# Substitutions in a nanobody against QueE

The target was QueE from Druskaviridae, possibly just one domain of it: MNDVSTQIPVAEQFYSVQGEGPYAGVPAVFLRLAGCNLTCGWDDELNEYEPGDEPMDDATWVCDTIDVWRQPEFTESPAEILDTWEDEGWWDKMTPDGAHLILTGGEPLLEARQEQIVALVAEMLRRRKRGKPFIEVETNGTQVPNEQLRPYINLYNVSLKLSNSGMDEDRRLVDDALDFHANNPTSKFKFVVSREEDVDEILDIVEEYEIPDDRISLMPAGQTREQVAETYPIVAELCKDRVWDFTPRLQVTTWNQATGV

The starting nanobody (VHH) was: QWQLVESGGGLVQAGGSLRLSCTASGFTLSNYKIGWYRQTAGNEREWVAFISKRGDLTYADSVKGRFTISRDNAKNTVYLQMNSLKPEDTAVYYCATADYEGARVKVYWGQGTPVTVSS

The modelled site included the target's N-terminal residues, its A11–F14 strand, its P72–S77 loop and nearby helices. Numbering is sequential along each chain and follows no antibody scheme. All structures and binding effects here were computed, not measured. Each trial was made from the best design so far, called the reference.

## 1. A98W and A103Y

Introduced into CDR3, A98W and A103Y compromised the predicted affinity. Both swapped a methyl group for a large ring, but neither the start nor the variant could be placed reliably on QueE, so contacts offered no explanation.

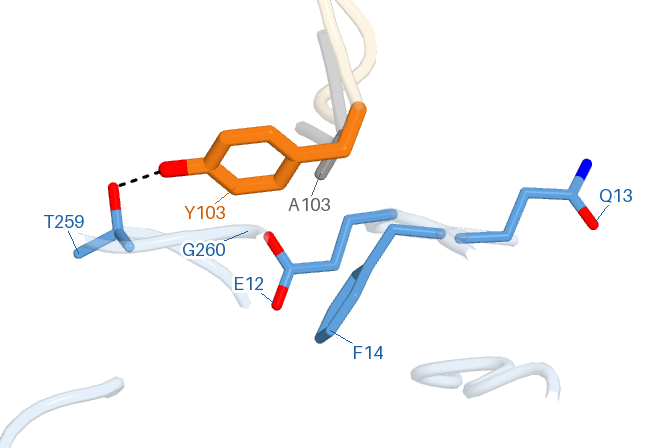
A103Y near target E12, Q13 and F14, with the old side chain gray, the new one orange and target residues blue. Each close-up shows one of several predicted models, with close polar atoms joined by dashes; the discussion ignores those that don't recur across predictions.

## 2. G35Y and R104Y

If you made G35Y in CDR1 and R104Y in CDR3, predicted binding went down. The pair added two rings and removed a positive charge, and the binding geometry remained unresolved.

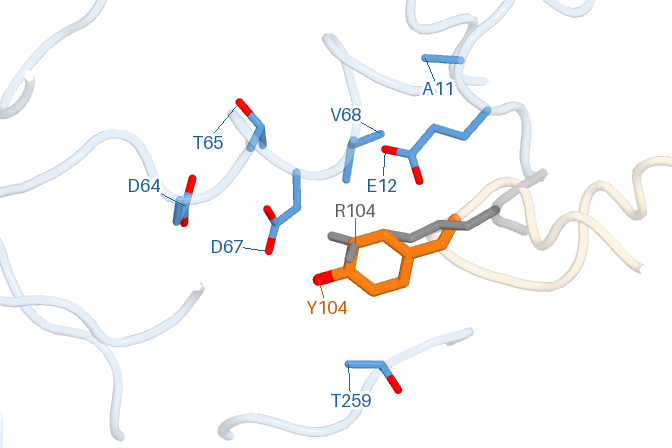
R104Y near target E12, D67 and V68.

## 3. S52K and Y100H

Where S52K and Y100H were made, the modelled affinity slipped. CDR2 gained a charge and CDR3 a smaller, more polar ring, with no dependable structure to show which mattered.

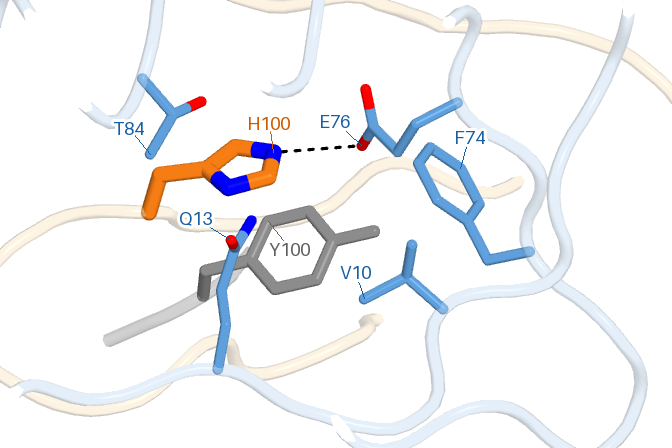
Y100H near target V10, Q13 and E76.

## 4. K33M and A98W

Introduced together, K33M in CDR1 and A98W in CDR3 lowered the expected affinity. Tryptophan at 98 had now appeared in two losing pairs, although neither isolated it or gave a trustworthy pose.

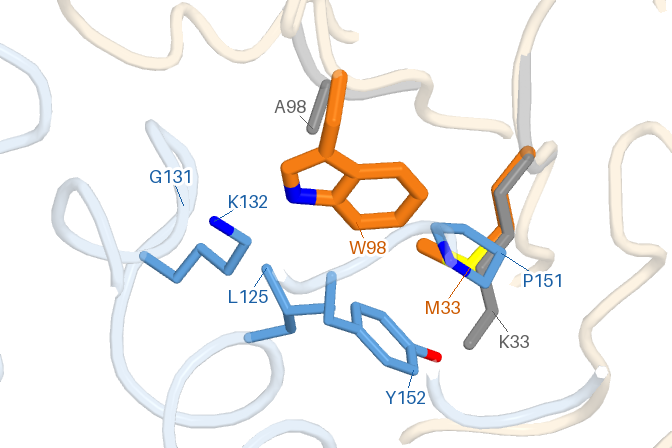
K33M and A98W near target L125, K132 and Y152, with the old binder laid onto the new pose.

## 5. Y100W

If you made Y100W alone, predicted binding went up. The nanobody now took a defined position, with this CDR3 tryptophan resting against target V10 and Q13. Its broader ring may have helped anchor the loop by burying more surface. This variant became the reference.

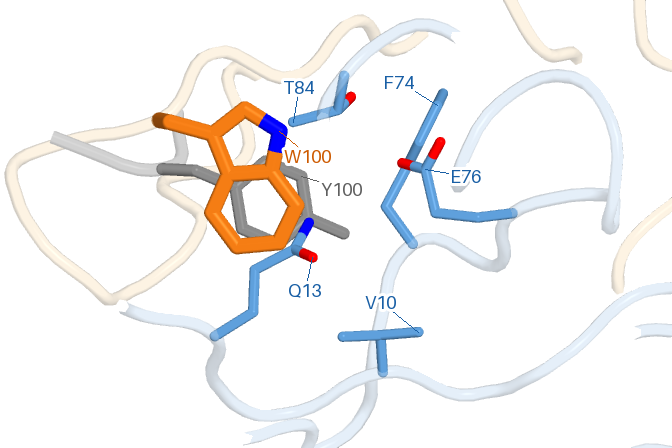
Y100W near target V10, Q13 and E76.

## 6. A98T and V107E

Where A98T and V107E were made, the computed affinity fell sharply. Both original CDR3 residues had lain against target F74, whereas the variant had no reliable pose. A hydroxyl and a carboxylate were probably poor neighbours for that nonpolar ring.

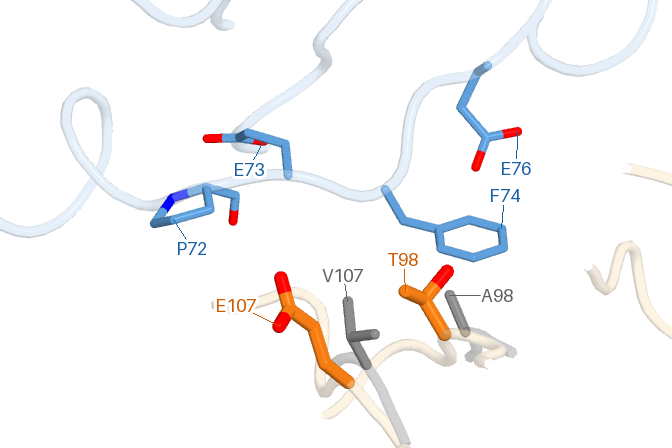
A98T and V107E near target E73 and F74, with the variant laid onto the earlier pose.

## 7. K33S and G35W

Introduced into CDR1, K33S and G35W badly compromised the predicted affinity. Binder K33 had lain along target F74 and E80, formed a salt bridge with E80, and hydrogen-bonded to Q7 and the T75 backbone. Serine lacks that reach and charge, while tryptophan may have crowded F74, which binder G35 had only grazed. The pose became uncertain.

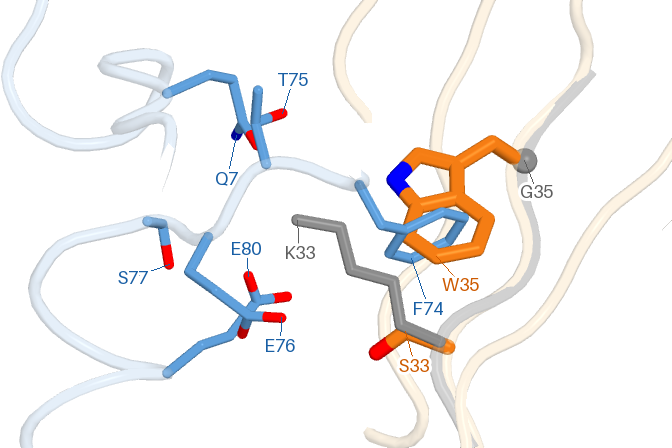
K33S and G35W near target Q7, F74 and E80, with the variant laid onto the earlier pose.

## 8. A103G and V105L

If you made A103G and V105L in CDR3, modelled binding went up. Position 103 gave up packing against target E12 and F14 but kept its backbone hydrogen bond with Q13. Binder V105 had only brushed target V10 and A11, whereas the longer leucine reached E76, as binder W100 now did too. The added packing may have outweighed the loss, and both substitutions were carried forward.

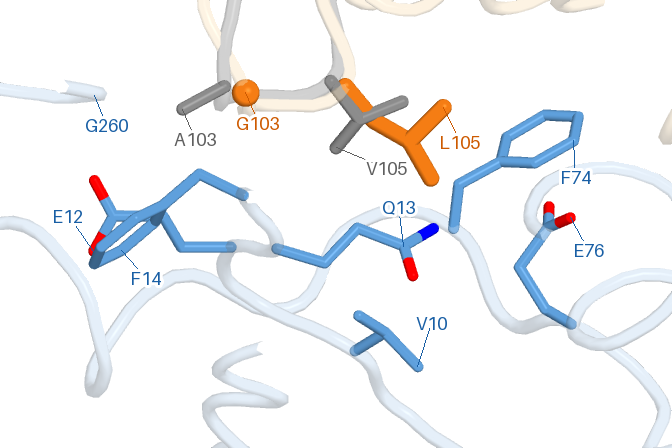
A103G and V105L near target E12, Q13, F14 and E76.

## 9. W100S and R104E

Where W100S and R104E were made, the expected affinity dropped steeply, and no clear pose remained. Serine removed the CDR3 ring that had covered target V10, Q13 and E76. Binder R104 had leaned on target V68 and formed a salt bridge with E12, so glutamate plausibly turned attraction into repulsion.

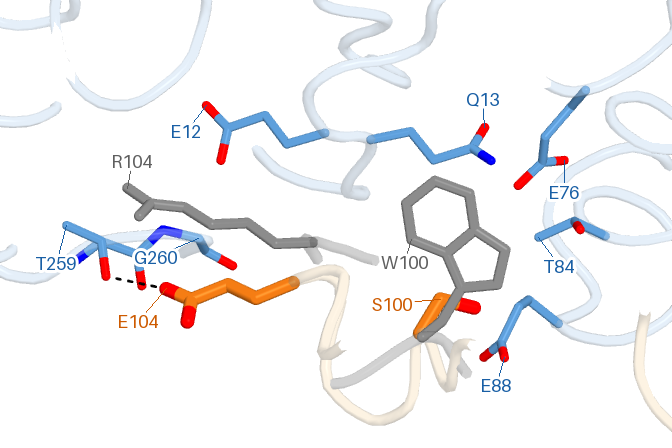
R104E and W100S near target E12, Q13 and E76.

## 10. W100N and V107A

Introduced into CDR3, W100N and V107A gave a much weaker predicted affinity. Asparagine left target V10, Q13 and E76 and merely skimmed T84 and E88, while alanine scarcely reached F74. Framework Y37 gained hydrogen bonds to target T75, and framework W47 met target Q7, but these apparently could not replace the lost packing.

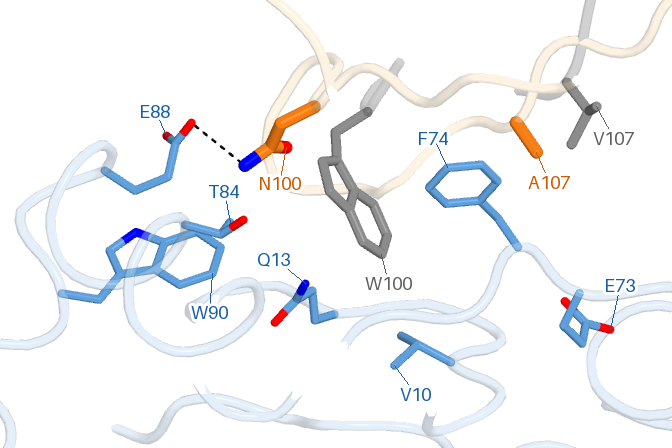
W100N and V107A near target V10, Q13, F74 and T84.

## 11. G35F and T58L

If you made G35F in CDR1 and T58L in CDR2, computed binding went far down and the placement became unreliable. Binder G35 had only grazed target F74, and T58 had grazed V4 and Q7. Such light contact may not have meant there was room for larger side chains.

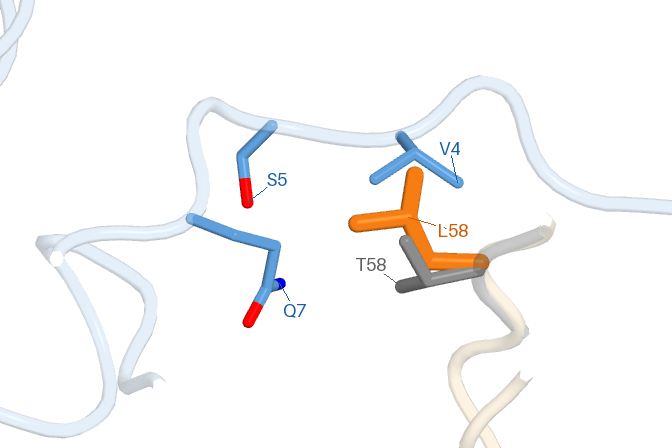
T58L near target V4, S5 and Q7, with the variant laid onto the earlier pose.

## 12. K33Y and T58Y

Where K33Y and T58Y were made, the modelled affinity fell heavily, leaving no credible pose. Tyrosine could not reproduce the lysine's salt bridge to target E80, a likely cost. The ring at 58, beside target V4 and Q7, may also have interfered.

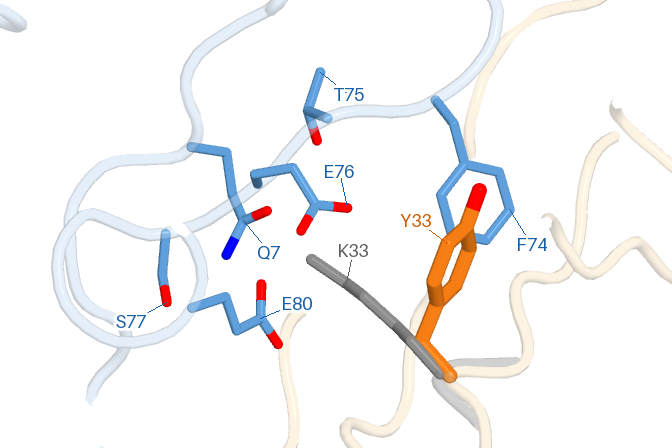
K33Y near target Q7, T75 and E80, with the variant laid onto the earlier pose.

## 13. F50W and D56N

Introduced into CDR2, F50W and D56N severely reduced the expected affinity and left the pose in doubt. Binder F50 had fitted against target Q7 and F74, while D56 had no consistent partner. Crowding by the larger ring was plausible, though the lost charge could not be excluded.

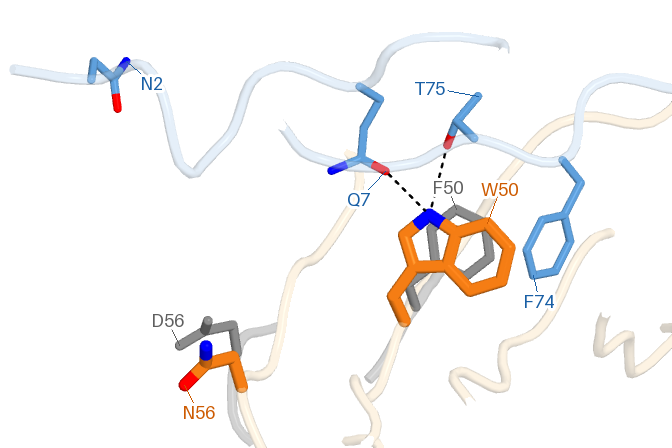
F50W and D56N near target N2, Q7 and F74.

## 14. N31R and W100Y

If you made N31R and W100Y, predicted binding went up, and both entered the reference. The restored tyrosine lost tryptophan's contact with target E76, but still covered V10 and Q13 and added a hydrogen bond to Q13. Binder L105 also gained a backbone hydrogen bond with target A11.

Position 31 in CDR1 made no steady contact before or after, although arginine might suit this acidic surface from a distance. Since tryptophan had beaten tyrosine in trial 5, either the altered CDR3 changed the preference or N31R supplied the gain, or both.

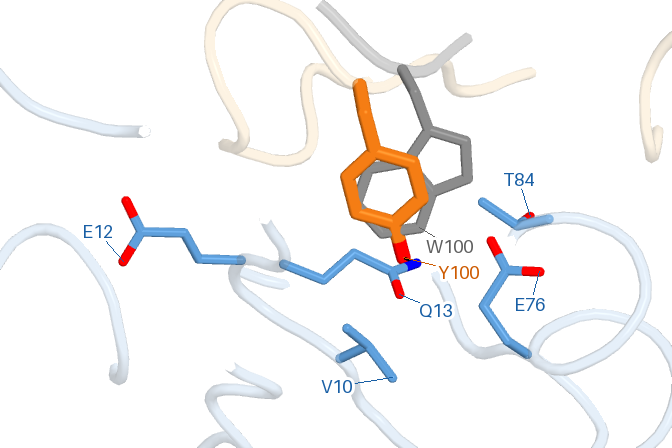
W100Y near target V10, Q13 and E76.

## 15. T97W and R104H

Where T97W and R104H were made in CDR3, the computed affinity plunged. Histidine kept contact with target V68 but lost the packing and salt bridge with E12, probably an important loss. Tryptophan, like threonine, hardly met target F74. Binder A96 also lost its packing against F74, and binder D56 a contact it had by then acquired with target V4.

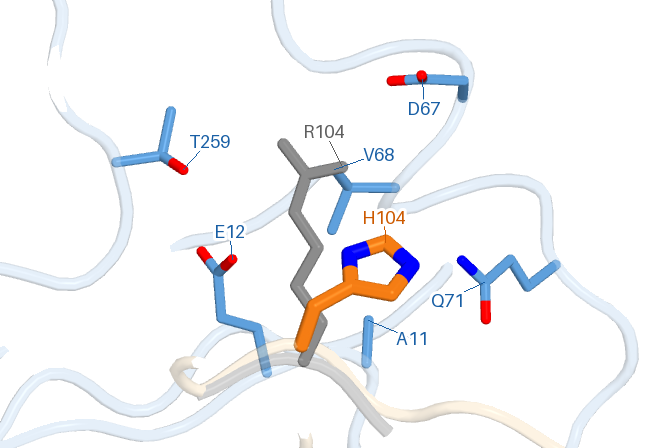
R104H near target E12, D67 and V68.

## 16. D56E and L105R

Introduced together, D56E in CDR2 and L105R in CDR3 compromised the predicted affinity. Arginine kept the leucine's contacts in this reference, with target F74 and the A11 backbone, and added packing against A11 and a hydrogen bond to the V10 backbone. However, glutamate largely let go of target V4, and framework Y37 and W109 lost packing against target E73. Those losses seemingly outweighed the local gains.

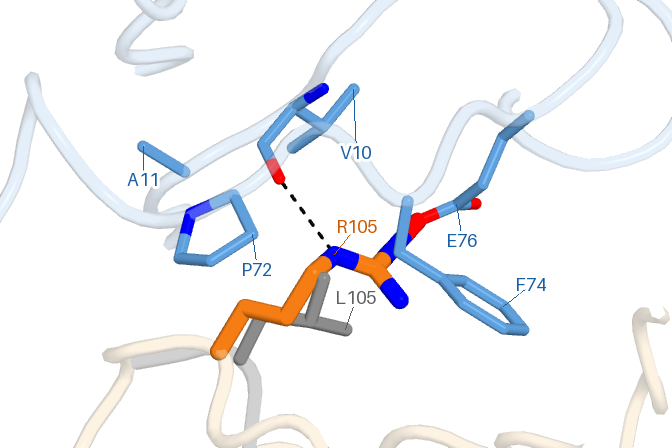
L105R near target V10, A11 and F74.

## 17. T58R and Y100M

If you made T58R and Y100M, modelled binding went down sharply, with no dependable pose. Methionine lacked the ring that had covered target V10 and Q13, and the hydroxyl suited to bonding with Q13. Arginine put a long, charged chain where threonine now sat against target V4. Either could have been responsible.

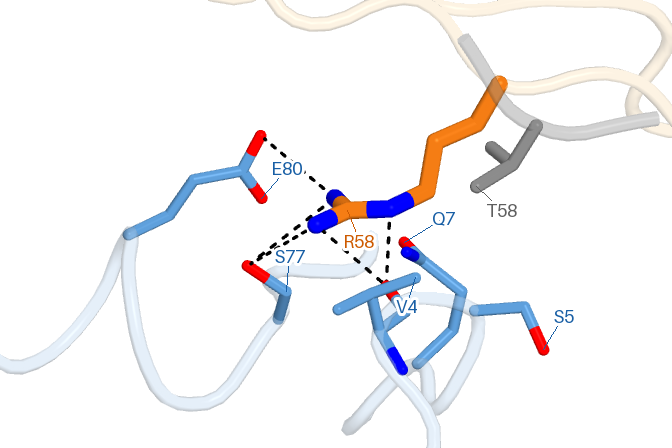
T58R near target V4, S5 and Q7.

## What the predictions favored

The best design came from trial 14: QWQLVESGGGLVQAGGSLRLSCTASGFTLSRYKIGWYRQTAGNEREWVAFISKRGDLTYADSVKGRFTISRDNAKNTVYLQMNSLKPEDTAVYYCATADYEGGRLKVYWGQGTPVTVSS

It differed from the start by N31R, A103G and V105L and had far better predicted binding, with moderate confidence in its interface.

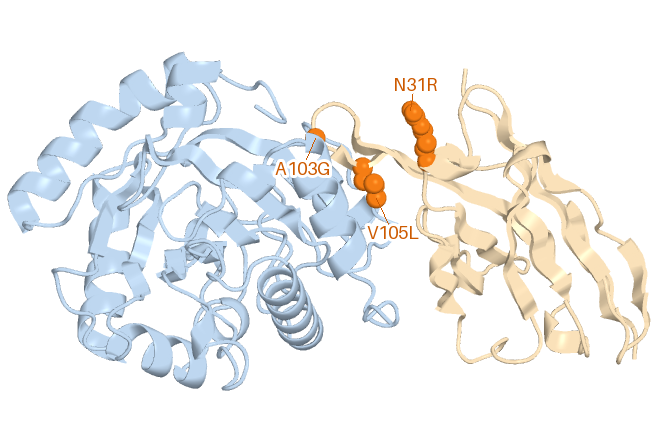
The final complex, with the target pale blue, the binder pale orange and side chains that differ from the start as orange spheres.

The predictions favored a close nonpolar fit around target F74, supplied by binder Y37, F50, A96, A98, L105 and V107. Along the target strand, they favored tyrosine or tryptophan at binder 100 against V10 and Q13, plus backbone hydrogen bonds from binder G103 to Q13 and L105 to A11.

Long, positive side chains suited the surrounding acids. Binder K33 paired with target E80 and R104 with E12, and every variant replacing either fared worse. Binder R45, K53 and R54 also bridged to target E73, D87 and D83, respectively, but were never varied.

The predictions argued against aromatic bulk at binder 35, larger residues at 50, 58, 97 or 98, and a charged or smaller residue at 107. Those warnings all came from paired substitutions, so none is established for a single position.